The target is the TIM44-like domain-containing protein from Enterococcus asini, possibly only one domain of it. The binder is a minibinder of 67 residues. Every structure and every outcome below is computed; nothing has been measured at the bench, so read each effect as a model's expectation.

Target sequence: MSGSEQEKQALLQEVTQTFQRIQTAWDAGTLESATRCYTPRLYDEHRRVLADNREKGLHNHTQKVSLVRISNYRQLGTDSFSLTFGFSCLDYTEDQAGRIVAGDATRKQYFLQRWFFNYDAEKKLWQADFIQPVDLTN

Starting binder sequence: SPEDEADKLKEGNAVILFVAIVTIDGLQYLILILRDEDGNIHVTIYLIIIDDDGDPVFFVDEEYTYN

Modelled complex:
């Protein structure tokens, strides 16, 4: 087996951990625990979304996340690639009174998302830079 | 689910012809061969990744379709 297969597995392990850490931080509403998993651009974007939701009295949750499938790996440059995560989770939004105003807190839904990663040479890790929803019917 | 919808075209109306887990140089792969409703043969080779919780994640390593 060539070393490239071992490197592929190591990369996929790393992005799997990054995916899970970001989802956990999002559910908690505090992104600081996952700062190293993000490029500064995506971190700032996610912070703004959480702040906007908080101002409206809303909290979006991603709970019981199960990553099932990774597909569509594409090298985009020397230090960038994308791939598609297929995962299920409880995805719902609560208001300040604890009412569910969007999504479903009891039935898991399945999502496809294309994630873009950039390599940070100083930290020697791949950081999430852009996340694009993928149409479920395609 | 969207993955399930795409796979249901292949699996829900499809016949599983072969499924196996093989280990090559310490890496685990799942080989899945299906015949769809139109008679096309689909071969998918997944590399199996174990996440921090011990659950499998399936990376589509190779795909082939034969008519």
């Amino acid at each position: 087996m060539s070393g490239s297969e071992q490197e592929k597995q190591a990369l996929l392990q790393e992005v799997t951990q990054t995916f899970q850490r970001i989802q956990t931080a999002w559910d908690a509403g505090t992104l600081e625990s996952a700062t190293r998993c993000y490029t500064p651009r995506l971190y700032d974007e996610h912070r703004r979304v959480l702040a906007d939701n908080r101002e409206k009295g809303l909290h979006n949750h991603t709970q019981k996340v199960s990553l099932v499938r990774i597909s569509n790996y594409r090298q985009l440059g020397t230090d960038s690639f994308s791939l598609t995560f297929g995962f299920s989770c409880l995805d719902y939004t609560e208001d300040q009174a604890g009412r569910i105003v969007a999504g479903d807190a009891t039935r898991k839904q399945y999502f496809l998302q294309r994630w873009f990663f950039n390599y940070d040479a100083e930290k020697k890790l791949w950081q999430a830079d852009f996340i694009q929803p993928v149409d479920l019917t395609n | 689910s969207p993955e399930d919808e795409a796979d249901k075209l292949k699996e829900g109306n499809a016949v599983i012809l072969f499924v196996a887990i093989v280990t090559i140089d310490g890496l685990q792969y799942l080989i899945l061969i299906l015949r769809d409703e139109d008679g096309n043969i689909h071969v998918t080779i997944y590399l199996i990744i174990i996440d921090d919780d011990g659950d499998p994640v399936f990376f589509v390593d190779e795909e082939y379709t034969y008519n």

The site has two parts. One is a target helix running from Glu5 to Arg21, mostly polar and charged, with Leu12 as a hydrophobic spot. The other is a target strand from Leu67 to Ser71, with Met1 and Tyr73 nearby in loops. In the starting design, binder strand 4 pairs with the target strand through its backbone, while strands 2 and 3 and the loop after strand 3 cover the helix. Each mutant below is built on the current lead, which at first is the starting design.

## Mutant 1: Tyr29Phe/Val60Leu

Binding-wise, the Tyr29Phe/Val60Leu mutant is predicted to be badly impaired, and the starting design remains the current lead. Binder Tyr29, on strand 2, hydrogen-bonds to target Glu5. Binder Val60, on strand 4, packs against target Arg69 and Ser71 and shares a backbone hydrogen bond with Ile70. The model finds no clear placement for the mutant, so there are no new contacts to read. Phenylalanine lacks the hydroxyl needed to bond Glu5, which may contribute, but the pair cannot be separated.

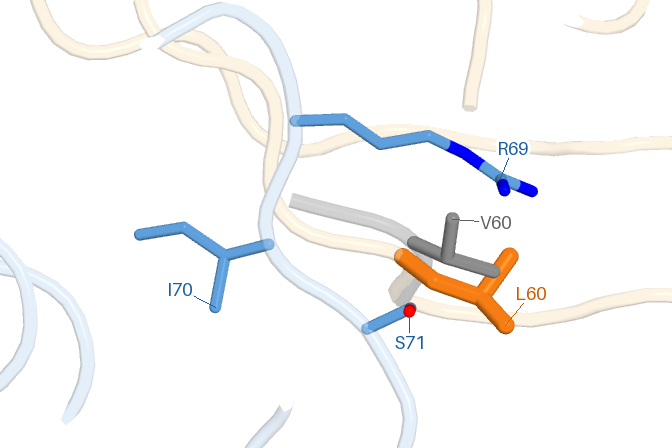
Val60Leu laid onto the earlier design's pose, with the old side chain in gray, the new one in orange, and target Arg69, Ile70 and Ser71 in blue. Dashes in these pictures mark polar contacts in a single prediction; the description keeps to bonds found in a majority of the models.

## Mutant 2: Ile49Val/Phe59Trp

My guess, going by the model, is that Ile49Val/Phe59Trp weakens binding by a wide margin; the current lead stands. Binder Ile49, on strand 3, packs on target Gln9, Leu12 and Gln13. Binder Phe59, on strand 4, reaches across both parts of the site to Lys8, Leu12, Ile70 and Tyr73. With both substitutions the predicted pose is too uncertain to interpret. Tryptophan is bulkier than phenylalanine and may not fit there, though the smaller valine could matter too.

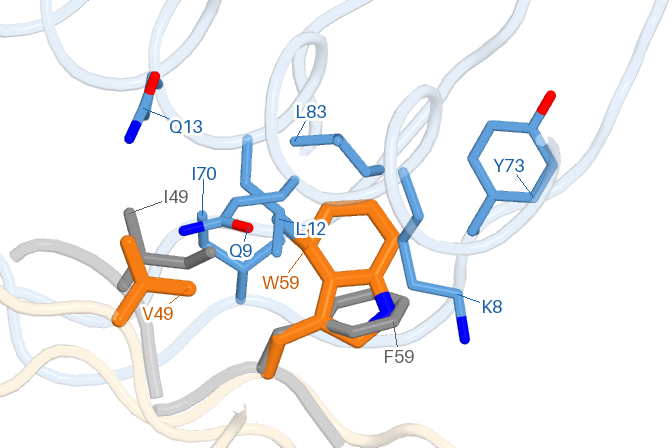
Ile49Val and Phe59Trp, shown with target residues including Gln9, Leu12, Gln13, Ile70 and Tyr73.

## Mutant 3: Leu47Ala

Swapping in Leu47Ala is predicted to leave a far weaker binder of the target, so the current lead is kept. Binder Leu47, on strand 3, packs on target Lys8 and Gln9. The model cannot settle on how the alanine version docks. This is a single substitution, so the predicted loss belongs to it. Alanine offers much less hydrophobic surface, which probably leaves the helix poorly covered here.

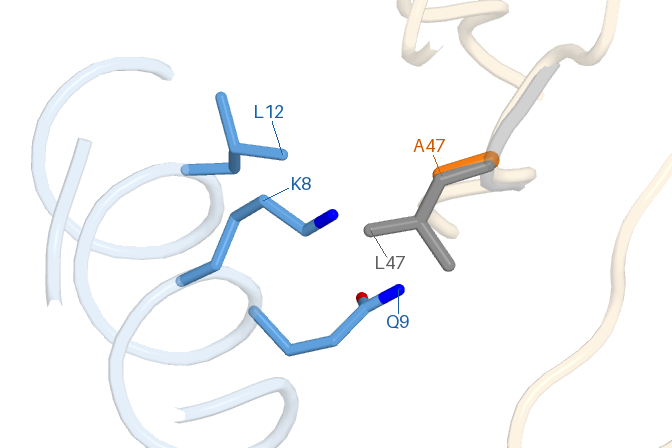
Leu47Ala beside target Lys8, Gln9 and Leu12.

## Mutant 4: Leu47Asp/Phe58Trp

In simulations of the complex with the target, the Leu47Asp/Phe58Trp mutant is predicted to bind far less favorably than the current lead, which does not change. Leu47 supplies the packing on target Lys8 and Gln9; binder Phe58, on strand 4, has backbone hydrogen bonds with target Val68 and Ile70. No dependable pose emerges, so the fate of those contacts is unknown. Aspartate could attract Lys8, but it gives up leucine's hydrophobic surface, a plausible part of the loss. How much the tryptophan adds is unclear.

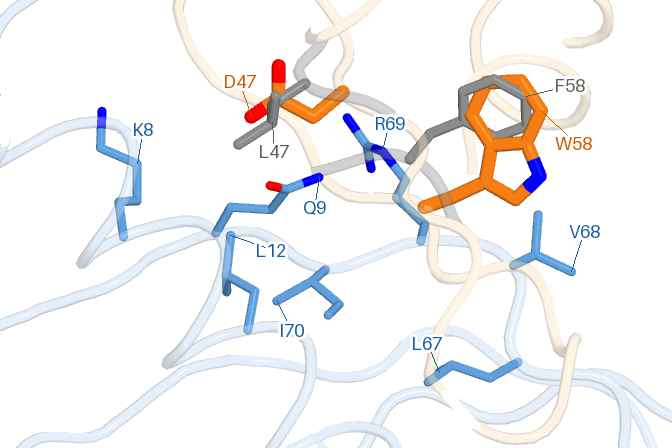
Leu47Asp and Phe58Trp laid onto the earlier design's pose, near target Lys8, Gln9, Val68 and Ile70.

## Mutant 5: Phe59Asp

Binding verdict, Phe59Asp in the binder: predicted to hold about steady, with no gain to carry forward, so the current lead stays. Phe59 packs on target Lys8, Leu12, Ile70 and Tyr73. Asp59 has no lasting contact with the target, and the whole binder adopts a different pose. The contacts at this position do not explain the near tie. Because the pose changes, the result is weak evidence that aspartate would be tolerated in the original arrangement.

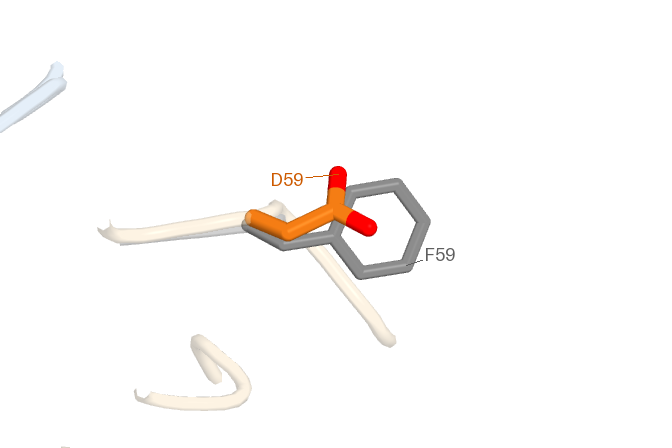
Phe59Asp in the new pose with the old binder laid over it, where no target residue is close enough to be drawn.

## Mutant 6: Val57Ala

Binding-wise, the Val57Ala mutant is predicted to be severely impaired, and the current lead carries on. Binder Val57, on strand 4, packs on target Leu67 and Ile70, two hydrophobic strand residues. After the substitution the model gives no trustworthy docking. With nothing else altered, the effect traces to this position. The likely reason is size: alanine fills less space against Leu67 and Ile70.

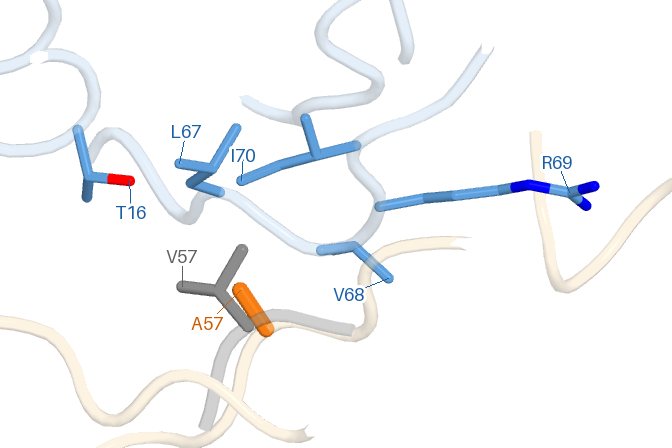
Val57Ala near target Leu67, Val68 and Ile70.

## Mutant 7: Asp52Glu/Phe59Trp

My guess, again from the model, is that Asp52Glu/Phe59Trp weakens binding greatly; the current lead is retained. Binder Asp52, in the loop after strand 3, hydrogen-bonds to target Gln17, while Phe59 packs on Lys8, Leu12, Ile70 and Tyr73. The mutant's pose is unresolved. Glutamate keeps the negative charge on a longer side chain, so charge alone is unlikely to account for the loss. The bulk of tryptophan is again a candidate, but it has not been tested alone.

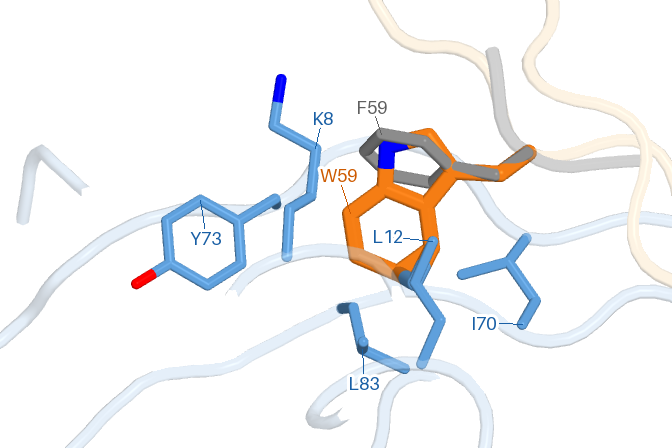
Phe59Trp near target Lys8, Leu12, Ile70 and Tyr73.

## Mutant 8: Ile49Phe/Val57Ile

Swapping in Ile49Phe/Val57Ile is predicted to leave a weaker binder of the target, and the current lead holds its place. Here the pose can be read. Phe49 gives up Gln9, keeps Leu12 and Gln13, and gains Thr16, all on the target helix. Ile57 still packs on target Leu67 and Ile70, as valine did. Elsewhere, Tyr29 loses its hydrogen bond to Glu5, and Asp52 loses its bond to Gln17. The larger side chains may disturb those polar contacts, though which one is responsible stays open.

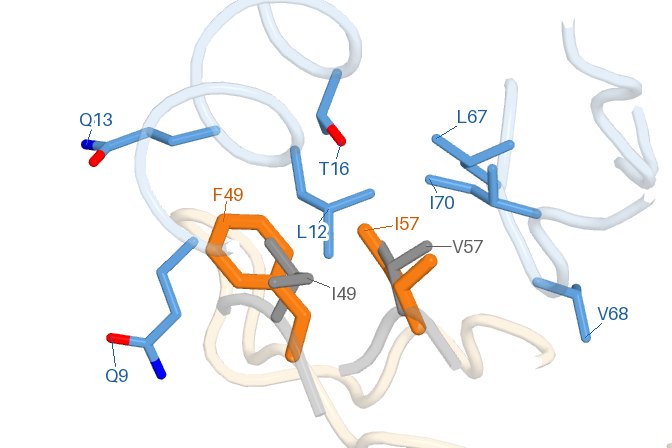
Ile49Phe and Val57Ile near target Leu12, Gln13, Thr16, Leu67 and Ile70.

## Mutant 9: Asp52Ala/Phe58Ile

In simulations of the complex with the target, the Asp52Ala/Phe58Ile mutant is predicted to bind less favorably than the current lead, which remains in place. Ala52 loses the hydrogen bond to target Gln17 and only grazes Gln20. Ile58 keeps the backbone hydrogen bonds with Val68 and Ile70 and adds packing on Arg69. Meanwhile Ile49 loses Gln9, and Val60 loses Arg69. Alanine's side chain cannot hydrogen-bond, which probably accounts for the lost Gln17 contact, but not necessarily for the whole decline.

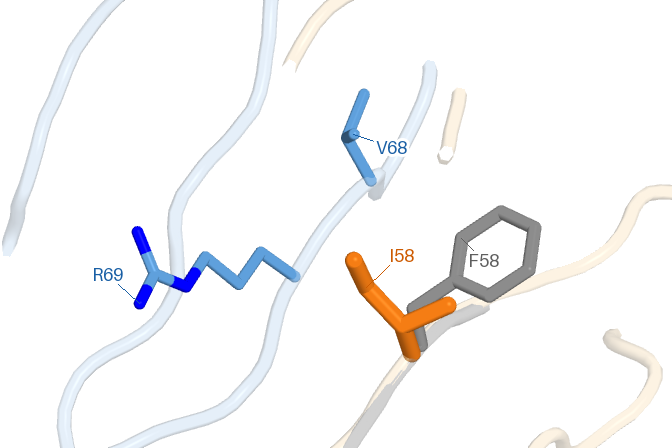
Phe58Ile beside target Val68 and Arg69.

## Mutant 10: Asp51Asn/Val60Phe

Binding verdict, Asp51Asn/Val60Phe in the binder: predicted to be much worse, so the current lead is unchanged. Binder Asp51, at the end of strand 3, has only a glancing contact with target Thr16. Val60 does more, packing on Arg69 and Ser71 and sharing a backbone hydrogen bond with Ile70. The new contacts cannot be read, as the predicted placement is unreliable. Phenylalanine is much larger than valine and may crowd the strand pairing; Asn51 also differs, so this is only a suspicion.

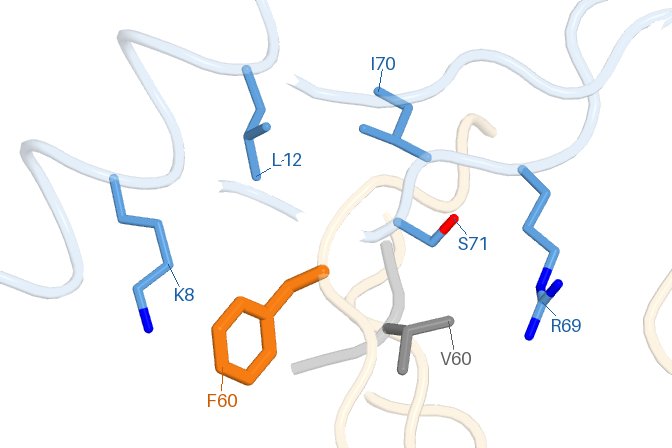
Val60Phe laid onto the earlier design's pose, near target Arg69, Ile70 and Ser71.

## Mutant 11: Phe58Thr

Binding-wise, the Phe58Thr mutant is predicted to be heavily impaired, and the current lead persists. Phe58's listed contacts are backbone hydrogen bonds with target Val68 and Ile70, which threonine could in principle also make. Yet the model reaches no firm pose. The contacts therefore do not explain the loss. Since this is a single substitution, the large hydrophobic side chain itself seems to matter, perhaps within the binder.

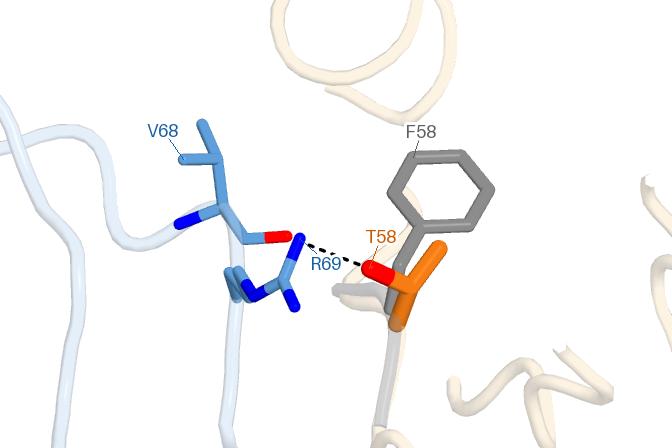
Phe58Thr beside target Val68 and Arg69.

## Mutant 12: Pro56Leu/Phe58Glu

My guess, based on the predictions, is that Pro56Leu/Phe58Glu weakens binding strongly; the current lead is not replaced. Binder Pro56, at the start of strand 4, lightly touches target Leu67 and Val68, and Phe58 makes the backbone bonds with Val68 and Ile70. What becomes of either is unclear, because the modelled complex is poorly defined. Glutamate puts a charge where a hydrophobic ring was, a likely handicap, though leucine at 56 may share the blame.

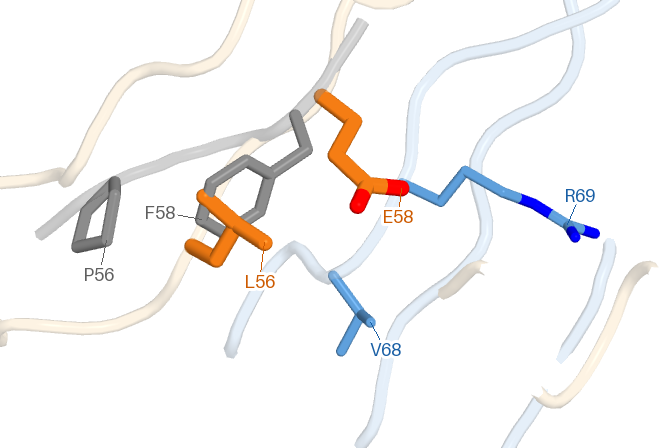
Pro56Leu and Phe58Glu near target Val68 and Arg69.

## Mutant 13: Glu37Asp

Swapping in Glu37Asp is predicted to leave a stronger binder of the target, and this mutant becomes the current lead. Residue 37 lies in a binder loop away from the site, with no lasting target contact before or after. The substitution keeps the negative charge and shortens the side chain. Nothing in the contacts explains the gain; an effect on the binder's own loop is possible but unproven.

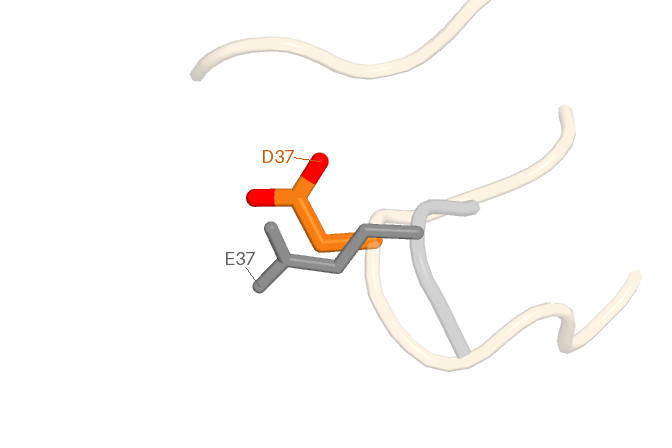
Glu37Asp, with no target residue close enough to be drawn.

## Mutant 14: Thr23Glu/Asp52Leu

In simulations of the complex with the target, the Thr23Glu/Asp52Leu mutant is predicted to bind more favorably than the current lead and takes over that role. Residue 23, on strand 1, touches nothing on the target in either form. Leu52 trades aspartate's hydrogen bond to Gln17 for packing on Gln17, Gln20 and Arg21, and its backbone hydrogen-bonds to Gln20. Asp51 also gains packing on Gln20, and Val57 on Arg69. Leucine's hydrophobic surface probably helps cover these long side chains, but a contribution from Glu23 cannot be excluded.

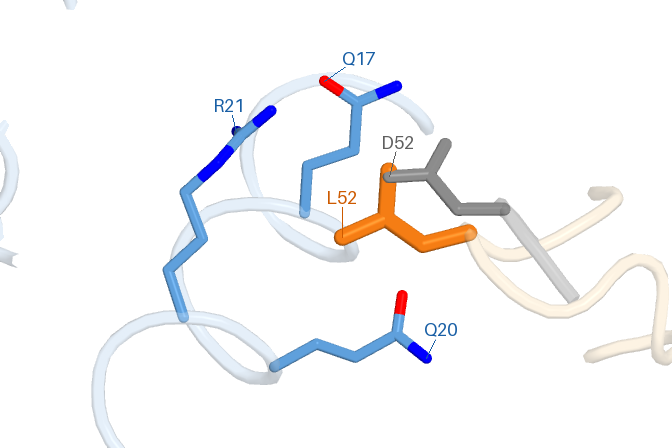
Asp52Leu against target Gln17, Gln20 and Arg21.

## Mutant 15: Leu52Gln/Asp61Tyr

Binding verdict, Leu52Gln/Asp61Tyr in the binder: predicted to be worse, so the current lead keeps Leu52 and Asp61. Gln52 merely brushes target Gln20, losing leucine's packing and backbone bond. Asp61, on strand 4, has a salt bridge with target Lys8 despite sitting near the like-charged Glu5. Tyr61 instead packs on Glu5 and hydrogen-bonds to it. Tyr29 loses its own bond to Glu5, Asp51 its packing on Gln20, and Val57 its packing on Arg69. Glutamine is more polar than leucine, which may explain the poorer cover at 52; the two effects remain entangled.

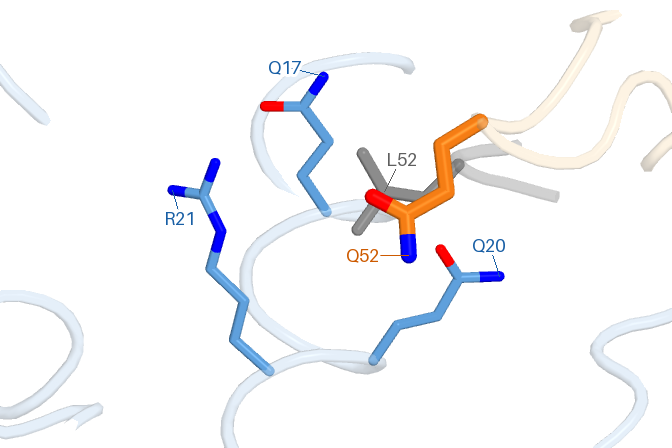
Leu52Gln near target Gln17, Gln20 and Arg21.

## Mutant 16: Leu27Tyr/Ile50Lys

Binding-wise, the Leu27Tyr/Ile50Lys mutant is predicted to be improved, and it becomes the current lead. Leu27, on strand 2, packs on target Glu5 and Gln9. Tyr27 keeps both, adds Gln6, and its side chain hydrogen-bonds to Gln6's backbone. Residue 50, on strand 3, only skims Gln13 in either form. There are costs: Asp25 loses a backbone hydrogen bond to Gln6, Leu47 loses Gln9, and Leu52 loses Arg21. Tyrosine can both pack and hydrogen-bond, which suits this polar stretch of helix, though Lys50 may also contribute.

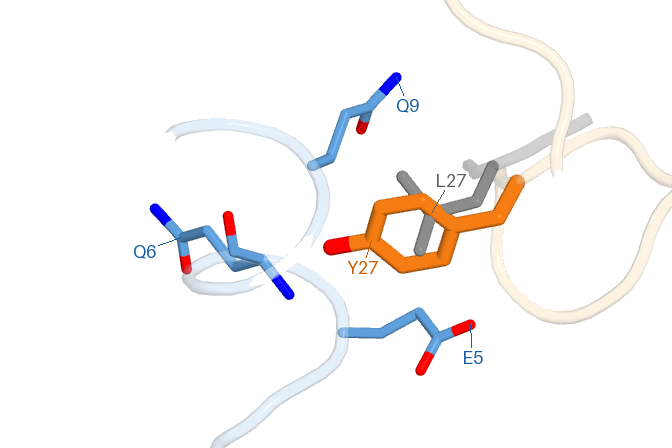
Leu27Tyr beside target Glu5, Gln6 and Gln9.

## Mutant 17: Lys8Phe/Asp53Leu

My guess, following the model, is that Lys8Phe/Asp53Leu weakens binding by a large amount; the current lead stays as it is. Both substitutions are in the binder: Lys8 on its first helix, slightly touching target Val68, and Asp53 in the loop, slightly touching target Gln20. The model offers no secure pose for the mutant. Contacts this small do not explain so large a loss. Replacing two charged residues with hydrophobic ones may disturb the binder itself, but that is conjecture.

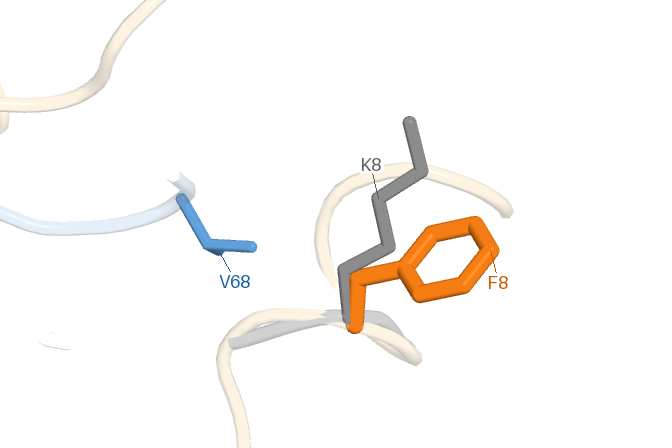
Lys8Phe laid onto the earlier design's pose, near target Val68.

## The best design

The overall best is mutant 16, which carries Glu37Asp, Thr23Glu, Asp52Leu, Leu27Tyr and Ile50Lys. It is predicted to bind far better than the starting design, in a confidently modelled pose. That pose also includes a salt bridge between binder Glu11 and target Arg69.

Final binder sequence: SPEDEADKLKEGNAVILFVAIVEIDGYQYLILILRDDDGNIHVTIYLIIKDLDGDPVFFVDEEYTYN

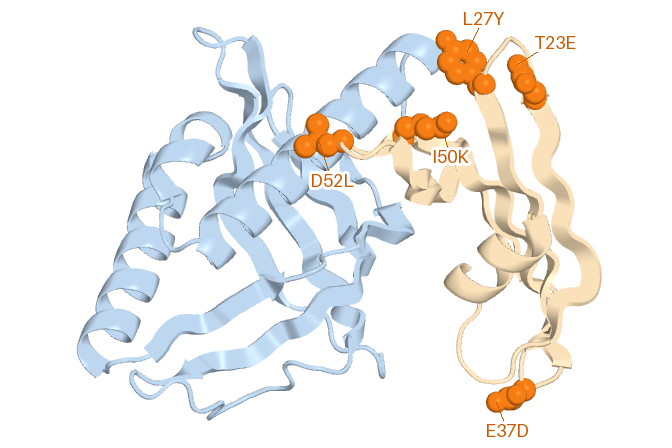
The whole final complex, target in pale blue and binder in pale orange, with the side chains that differ from the start as orange spheres.

## What this target wants from a binder

The predictions favor a binder whose strand 4 pairs with the target strand through its backbone while its side chains stay hydrophobic. Val57 should not shrink to alanine, and Phe58 should not become threonine; both were tested alone. Isoleucine at 57, and tryptophan, isoleucine or glutamate at 58, also appear only in weaker mutants, but always with a partner. Keeping Val60 is the cautious choice, since leucine and phenylalanine there both come with large predicted losses, again in pairs. At 59, phenylalanine suits the pocket-like meeting of helix and strand; tryptophan is suspect, and aspartate changes the pose.

Against the target helix, position 47 needs leucine's bulk, and isoleucine is the safest choice at 49. Position 27 favors tyrosine, which packs and hydrogen-bonds, and Tyr29 is worth keeping for Glu5. At 52, leucine looks better than aspartate, glutamate, alanine or glutamine, though every comparison includes a second substitution. Asp61 is best kept for its salt bridge with target Lys8.

Avoid trimming hydrophobic side chains at the core of the interface, placing charge there, or adding bulk beside the paired strands. Positions away from the site still matter: Glu37Asp is predicted to help without touching the target, for reasons the contacts do not reveal.